# A nanobody on the N-terminal strand of a STAS/SEC14 domain

The surface covered by this nanobody is built around a β-strand near the N-terminus of its target, a STAS/SEC14 domain-containing protein from Aureispira. The site extends to the tip of the chain, to a neighbouring strand and to helical patches on either side, both of which carry acidic residues. All the structures and effects on binding described here come from computation, and none from measurement.

Target sequence: MNRIQKIQYKGKEIIYVNYGGLREPEMVKILNQVEQIILSDNKPHLQLTNISDAFATPGFMAAAKIFGKKTQNLTSKSAIVGITGVKALLLKSYNFVSGDKLKAFATEEEAKEYLVQ

Starting nanobody: QVQLQESGGGLVQAGESLRLSCAASGGTFSIYAMGWFRQAPGKEREFVASIEYSRNLVYAMDFVKGRFTISRDNSKNTLYLQMNSLKPEDTAVYYCAAILRPLDLLKAENYDYWGQGTQVTVSS

Here is the predicted structure of the unmutated complex.
């Protein structure tokens, strides 16, 4: 599975990140790779994250907040799917430090439509 | 100059999987960015997916994400395309291509080396 992809949707490039089924060590590795892509590109970006069936531990959330703070000035829109139950509290905590740019959706199709508008 | 040869095409039923391989020879595979393109009868050659050499960053069309996986094995000088959940609209000749220059990896005209293609046919 390609966990990080730049996908083409309706003429726009979206950075797609899929954490599905992963655990903290690998999730942090992917997060760091995404950060390096965004900072190296140094241009406004659209991001879609899927965390369905992933485990958002305190360690991952600490790394994610640092990521969000570092990349917020390059974030045009950010969407996430797979937020259920306790993960909703983590979304609020992330948004507090990342400029309130991450919006949750029920499906990837809805998320992509939001990103390209 | 690098030579490319695709394999793994064939006739399959909708919902089945195929794995395409692209064997490279005659050059240094690891310094090329690599891509898969496809061409259905009567249509223009279409970008499917590509992979950079330095960051292994993948580019793909949205409609194939989650179904197709591009990968490379530099020790075997081989590019792969794993195609899952195949649909009749995936029927095409699939081409492997290589590019050395730092150009747009989505555009077929930027690729310098091409394989002969492998036919994939998906019946309903």
């Amino acid at each position: 599975m390609n966990r990080i992809q730049k996908i083409q949707y309706k003429g726009k490039e979206i950075i797609y990140v899929n954490y599905g089924g992963l655990r903290e060590p690998e999730m942090v590795k992917i997060l760091n790779q995404v950060e390096q892509i965004i900072l190296s590109d140094n241009k406004p970006h659209l991001q879609l994250t899927n965390i369905s069936d992933a485990f958002a531990t305190p360690g991952f959330m600490a790394a994610a907040k640092i990521f969000g703070k570092k990349t917020q000035n390059l974030t045009s829109k950010s969407a996430i799917v797979g937020i259920t139950g306790v993960k909703a509290l983590l979304l609020k905590s992330y948004n507090f430090v990342s400029g309130d740019k991450l919006k949750a959706f029920a499906t990837e199709e809805e998320a992509k439509e939001y990103l390209v508008q | 100059q690098v030579q490319l040869q695709e394999s793994g095409g064939g006739l399959v039923q909708a919902g089945e999987s195929l794995r395409l391989s692209c064997a490279a020879s005659g050059g240094t595979f690891s310094i090329y960015a690599m891509g898969w393109f496809r061409q259905a009868p009567g249509k223009e050659r279409e970008f499917v997916a590509s992979i950079e050499y330095s960051r292994n960053l993948v580019y793909a069309m949205d409609f194939v994400k989650g179904r197709f996986t591009i990968s490379r094995d530099n020790s075997k000088n081989t590019l792969y395309l794993q195609m899952n959940s195949l649909k009749p609209e995936d029927t095409a000749v699939y081409y492997c291509a290589a590019i050395l220059r730092p150009l747009d990896l989505l555009k077929a005209e930027n690729y310098d080396y091409w394989g002969q293609g492998t036919q994939v046919t998906v019946s309903s």

Residues are numbered sequentially along each chain, without an antibody numbering scheme.

In the starting model, the nanobody lays the end of CDR2 and the following framework alongside the target's strand. Binder V58, A60 and D62 make backbone-to-backbone hydrogen bonds with target K6 and Q8, as strands do in a sheet. Binder L57 and Y59 pack against target K6, while binder M61 and, from CDR3, L106 lie against target Q8.

Salt bridges tie this segment to the helices: binder R55 pairs with target D41, binder D62 with target K112, and binder K65 with target E108. At the start of the target's chain, binder T69 touches M1 and the backbone of binder I70 hydrogen-bonds to N2.

Each mutant is made from the working design, meaning the best one so far, and is compared with it. All changes are in the nanobody.

## CDR1 and the CDR3 contact with target Q8

The first mutant carries A33S in CDR1, and its predicted affinity is higher. Neither the alanine nor the serine keeps up a contact with the target, so the interface offers no direct explanation. The added hydroxyl might influence how the nanobody's own loops settle, but that is conjecture. S33 becomes part of the working design.

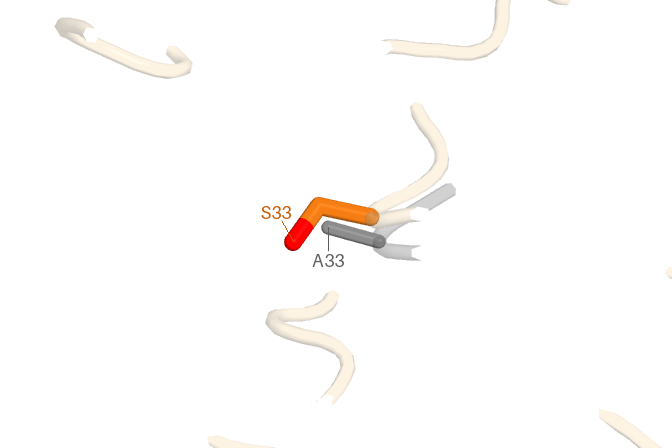
A33S has no target residue near enough to draw in this close-up, which like the others uses gray for the old side chain, orange for the new one and blue for any target residues. Dashes in these pictures mark polar contacts in a single prediction; the text follows the consensus of the predictions, so the two can differ.

L106M, in CDR3, is predicted to be damaging. The leucine rests against target Q8, whereas with methionine the nanobody cannot be placed on the target with confidence. Both side chains are hydrophobic, so the difference may be one of shape: methionine is longer, unbranched and more flexible, and could be harder to seat against the glutamine. The leucine stays.

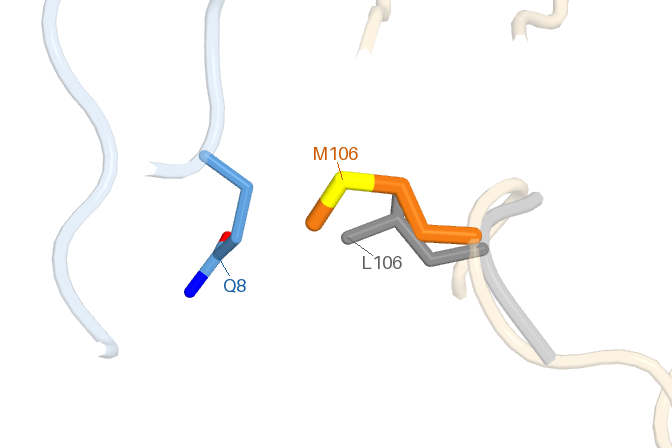
L106M is shown beside target Q8.

## The CDR2 strand and its surroundings

With Y59R, the modelled interface deteriorates sharply. The tyrosine packs against target K6, and an aromatic ring is a good partner for the long hydrocarbon stem of a lysine. Arginine removes that ring and brings another positive charge toward K6, which already has binder R55 close by. The mutant has no reliable pose, so these explanations are inferred from the old contact. The change is dropped.

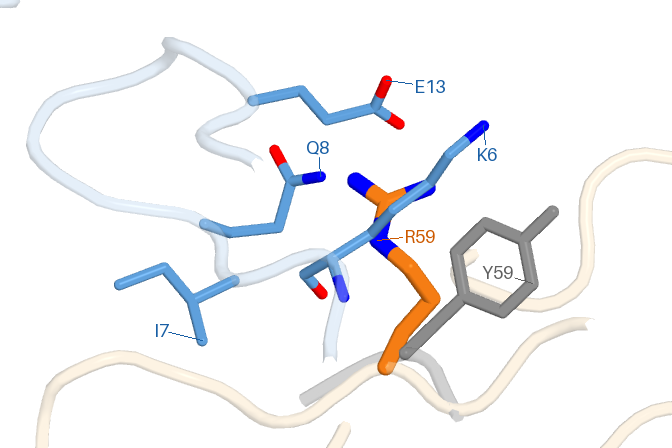
Y59R is laid onto the earlier design's pose, with target K6, I7, Q8 and E13.

One position earlier, V58Y gives a much lower predicted affinity. The valine has two jobs: its backbone hydrogen-bonds to that of target K6, and it packs against target N2 and Q5. Small and branched at the β-carbon, valine suits an extended strand in close quarters. Tyrosine also favors strands, so its bulk is the likelier problem, although the mutant's placement is too uncertain to demonstrate a clash. V58 is retained.

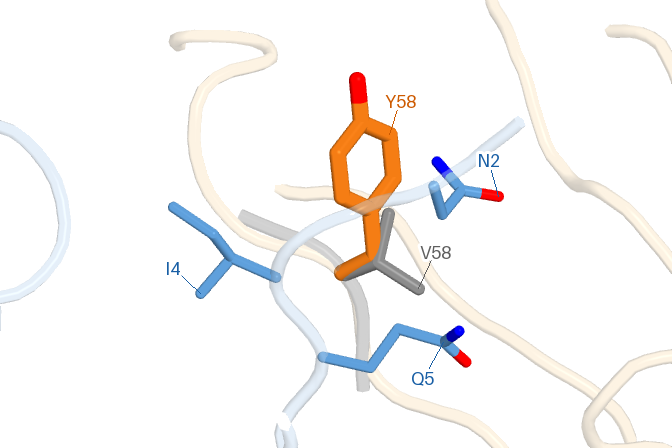
V58Y is shown with target N2, I4 and Q5.

The CDR3 change L100T is predicted to be advantageous. Position 100 has no persistent contact with the target before or after, and the contacts therefore leave the gain unexplained. A smaller, more polar residue could alter the way CDR3 folds against the rest of the nanobody. T100 joins S33 in the working design.

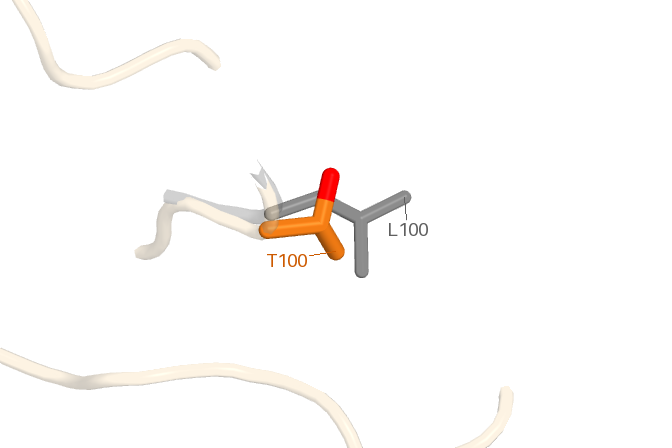
L100T is shown with no target residue close enough to be drawn.

The next mutant combines L57I and Y59D, and the modelled interface deteriorates severely. In the working design both residues lie against target K6, and L57 also reaches target I37 on the helix. Isoleucine keeps the hydrophobic character but moves the branch closer to the backbone, while aspartate replaces a broad ring with a short, charged group. One might expect an acid to suit a lysine, yet no dependable binding mode emerges. The loss cannot be divided between the two changes, and neither is kept.

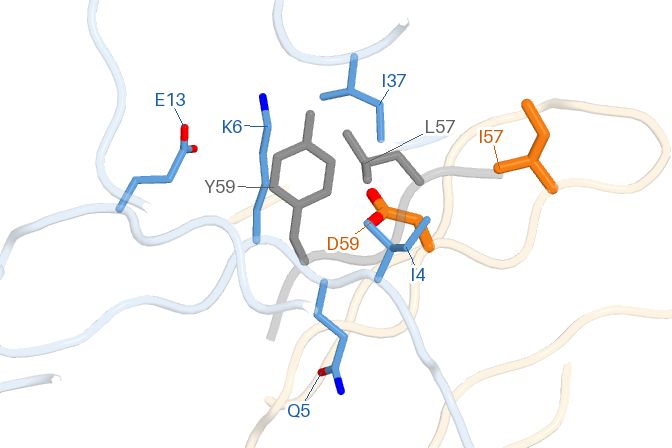
L57I and Y59D are laid onto the earlier design's pose, with target I4, Q5, K6, E13 and I37.

L57A, made on its own, is predicted to be highly damaging. Leucine spans the stem of target K6 and the side chain of target I37, linking strand and helix through hydrophobic packing. Alanine is probably too short to do this, and the model no longer settles on a convincing complex. Taken with the previous mutant, this suggests that the leucine's reach, and possibly its exact shape, matters here. L57 remains.

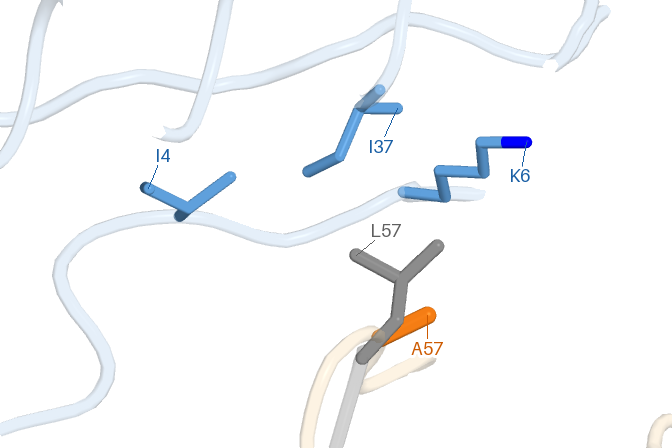
L57A is laid onto the earlier design's pose, with target I4, K6 and I37.

When V58K and L106Q are introduced together, predicted affinity is far lower. The valine's compact packing against target N2 and Q5 is exchanged for a long, charged side chain, and the leucine on target Q8 for an unbranched polar one. The resulting pose is unreliable. Both positions have already proved sensitive to single changes, so either could be responsible, and the pair is discarded.

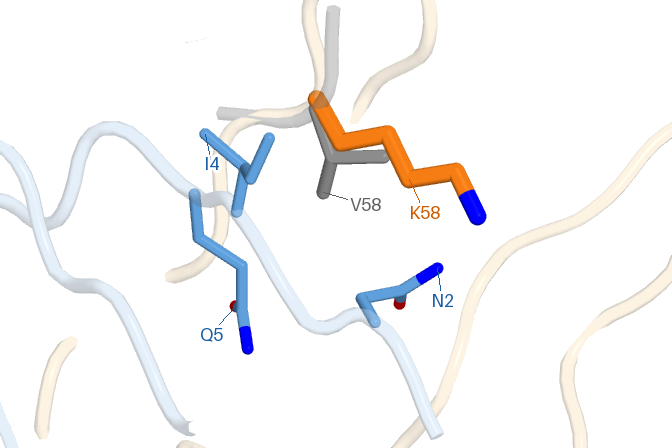
V58K is laid onto the earlier design's pose, with target N2, I4 and Q5.

## The helical patch around target D41

Pairing R55G with Y59N is predicted to be severely damaging. Glycine has no side chain to maintain the arginine's salt bridge with target D41, and asparagine offers much less surface to target K6 than tyrosine does. The mutant does remove the like-charge encounter between binder R55 and target K6, but any relief is evidently insufficient, and its position on the target is left unresolved. The individual contributions are unknown, and both original residues stay.

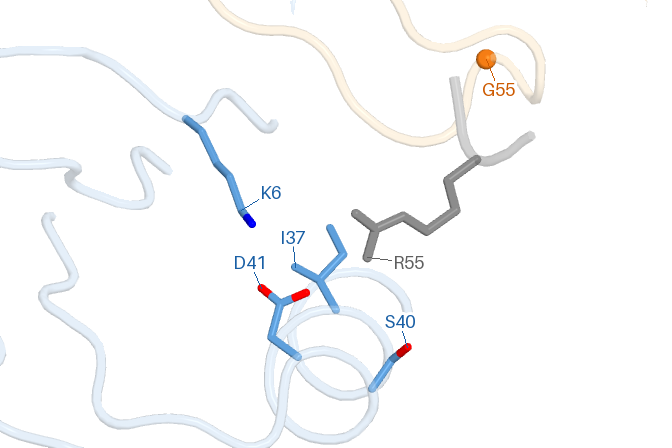
R55G is laid onto the earlier design's pose, with target K6, I37, S40 and D41.

The charge reversal R55E lowers predicted affinity. The arginine sits between opposite charges, attracted by target D41 and repelled by target K6, so a glutamate could in principle trade one partner for the other. In the model it forms no lasting contact with either. The salt bridge to D41 appears to be worth more than the repulsion from K6 costs, and R55 is kept.

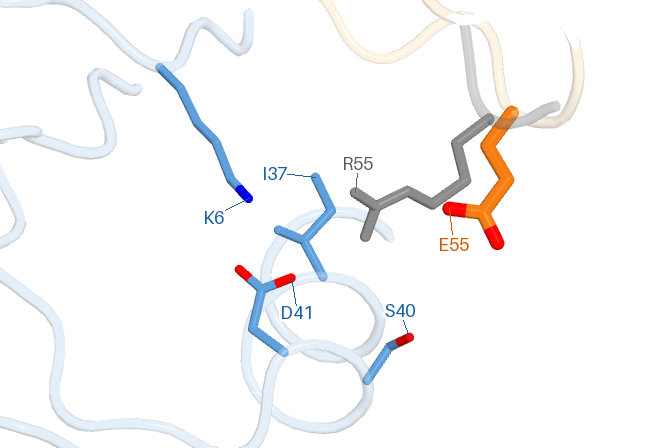
R55E is shown with target K6, I37, S40 and D41.

In CDR3, D104T improves the modelled interface. The change removes a negative charge and introduces a small, β-branched side chain, but neither residue engages the target in a sustained way. Any effect is presumably indirect, perhaps acting through the loop that also carries L106. T104 is carried forward with S33 and T100.

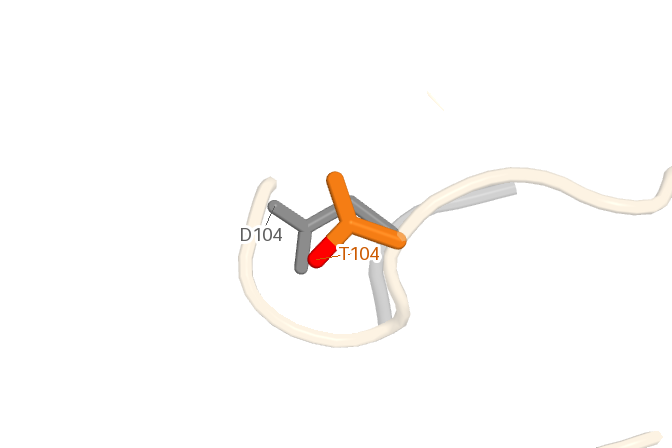
D104T is shown with no target residue within drawing range.

Back in CDR2, R55F leads to a much lower predicted affinity. The salt bridge with target D41 disappears, and the phenylalanine finds no stable contact in its place, even though hydrophobic target I37 is nearby. Losing the salt bridge is common to every replacement tried here and is the simplest explanation, although the contacts do not show why phenylalanine costs more than glutamate. The working design keeps its arginine.

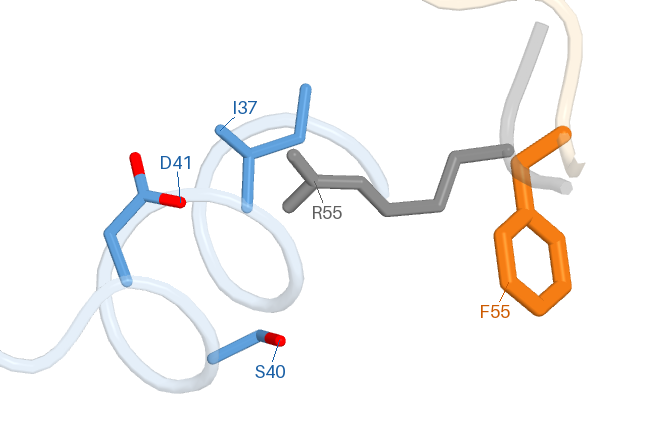
R55F is shown with target I37, S40 and D41.

## The loops behind the contact surface

E109T, in the nanobody's CDR3, is predicted to be tolerated, with essentially no gain or loss. This binder glutamate, distinct from the target's own E109, makes no regular contact across the interface, and neither does the threonine. Removing an acid from CDR3 is thus no general recipe for improvement, despite the result at position 104. The change is not adopted.

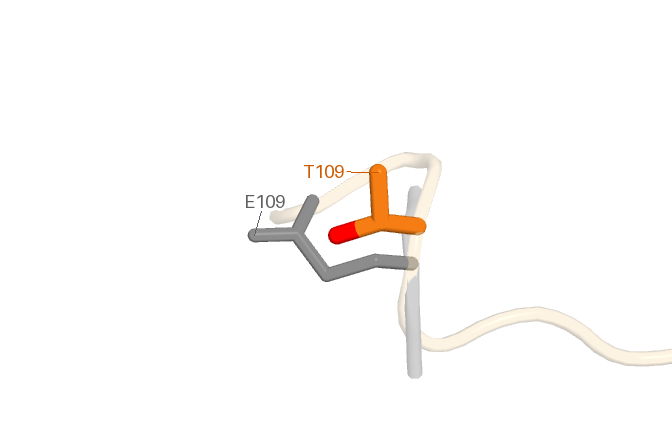
The nanobody's E109T is shown with no target residue near enough to appear.

For F29S, in CDR1, predicted affinity is higher. Position 29 has no consistent contact with the target in either form, but something changes elsewhere: binder R55 gains a hydrogen bond to target S40, alongside its salt bridge with D41. Removing a large ring from CDR1 may let neighbouring CDR2 shift enough for the arginine to reach both partners, though that link is an inference. S29 enters the working design.

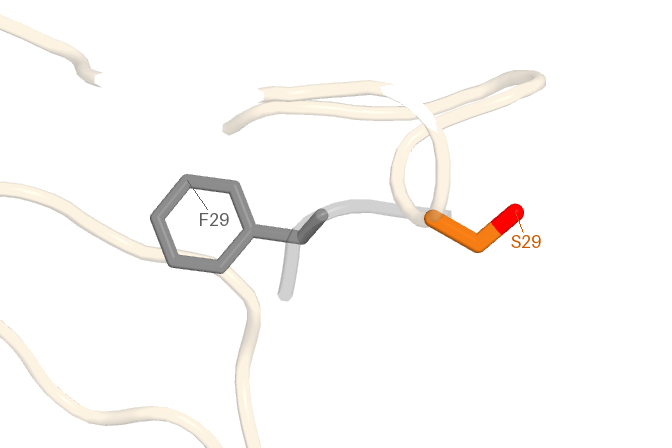
F29S is shown with the old binder laid onto the new pose, and no target residue is close enough to be drawn.

A mutant carrying N56D in CDR2 and K107R in CDR3 is predicted to be advantageous. Each is next in sequence to a contact residue, with position 56 between R55 and L57 and position 107 following L106. Neither position holds a contact with the target itself, before or after. The new acid and the exchange of one base for another might steady their loops, but the contacts do not account for the gain, and neither change can be credited alone. Both are carried forward.

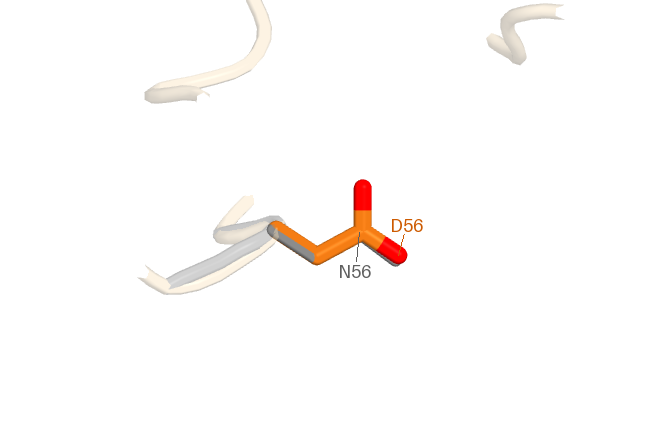
N56D is shown with no target residue close enough to include.

## Contacts with target D41, Q5 and Q8

With R55Y and V58D together, the modelled interface deteriorates greatly. Tyrosine cannot reproduce the salt bridge to target D41, and the change also gives up the arginine that now hydrogen-bonds to target S40. Aspartate is a poor strand former and puts a charge where valine packs against target N2 and Q5, right at the backbone pairing with K6. No trustworthy pose is obtained, and either change could explain the loss. Both are rejected.

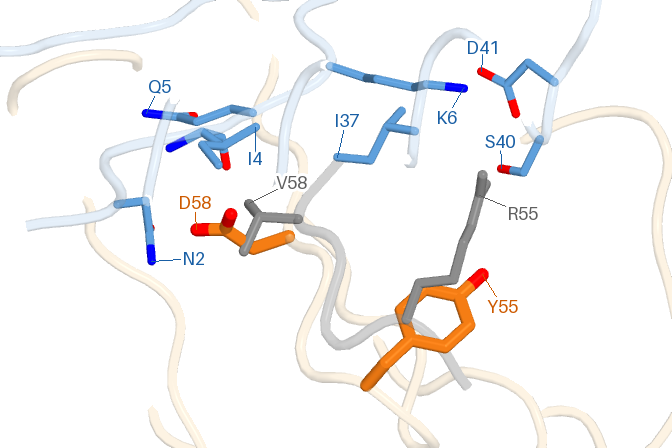
R55Y and V58D are laid onto the earlier design's pose, with target N2, I4, Q5, K6, I37, S40 and D41.

L106T is predicted to be tolerated, leaving the design about where it was. Threonine packs against target Q8 just as leucine does, so this contact does not seem to require a large hydrophobic residue. Leucine and threonine are both branched and shorter than methionine and glutamine, which suggests that compactness matters more than polarity, although glutamine was only tried alongside another change. With nothing gained, the working design keeps L106.

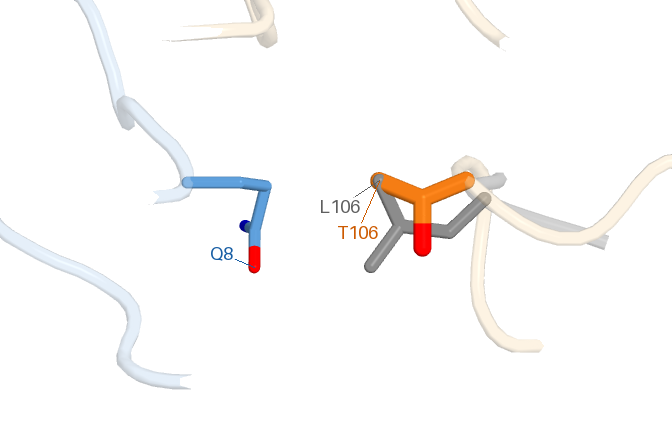
L106T is shown beside target Q8.

## The complete interface

The best design overall carries F29S, A33S, N56D, L100T, D104T and K107R. Its predicted affinity is much higher than that of the starting nanobody, and its interface is modelled with confidence.

Final nanobody: QVQLQESGGGLVQAGESLRLSCAASGGTSSIYSMGWFRQAPGKEREFVASIEYSRDLVYAMDFVKGRFTISRDNSKNTLYLQMNSLKPEDTAVYYCAAITRPLTLLRAENYDYWGQGTQVTVSS

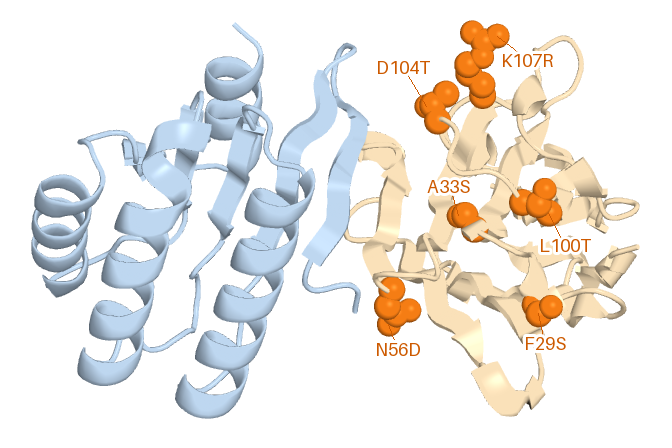
The whole final complex is shown with the target in pale blue, the binder in pale orange and the side chains that differ from the start as orange spheres.

## What this target wants from a binder

The predictions favor a binder that pairs its backbone with target K6 and Q8 and keeps the CDR2 side chains around that pairing intact. They favor arginine at binder position 55 for target D41 and S40, leucine at 57 to span target K6 and I37, a compact valine at 58 against target N2 and Q5, and tyrosine at 59 along the stem of target K6. At binder position 106, a compact, branched residue, either leucine or threonine, suits target Q8.

The framework supplies the remainder, notably binder A60 and D62 in the strand pairing and the salt bridges from binder D62 and K65 to target K112 and E108. These persist in the final model but were never varied, so their individual importance is untested.

The changes to avoid, on these predictions, are removing the positive charge at binder position 55, shortening 57, adding bulk at 58, giving up the ring at 59 and placing methionine at 106. Charged residues at 58 also look unfavorable, though they were tried only in combination. Every predicted gain comes from loop positions with no lasting target contact, mostly through smaller or more polar side chains, so the favored approach is to preserve the contacting residues and explore the loops around them.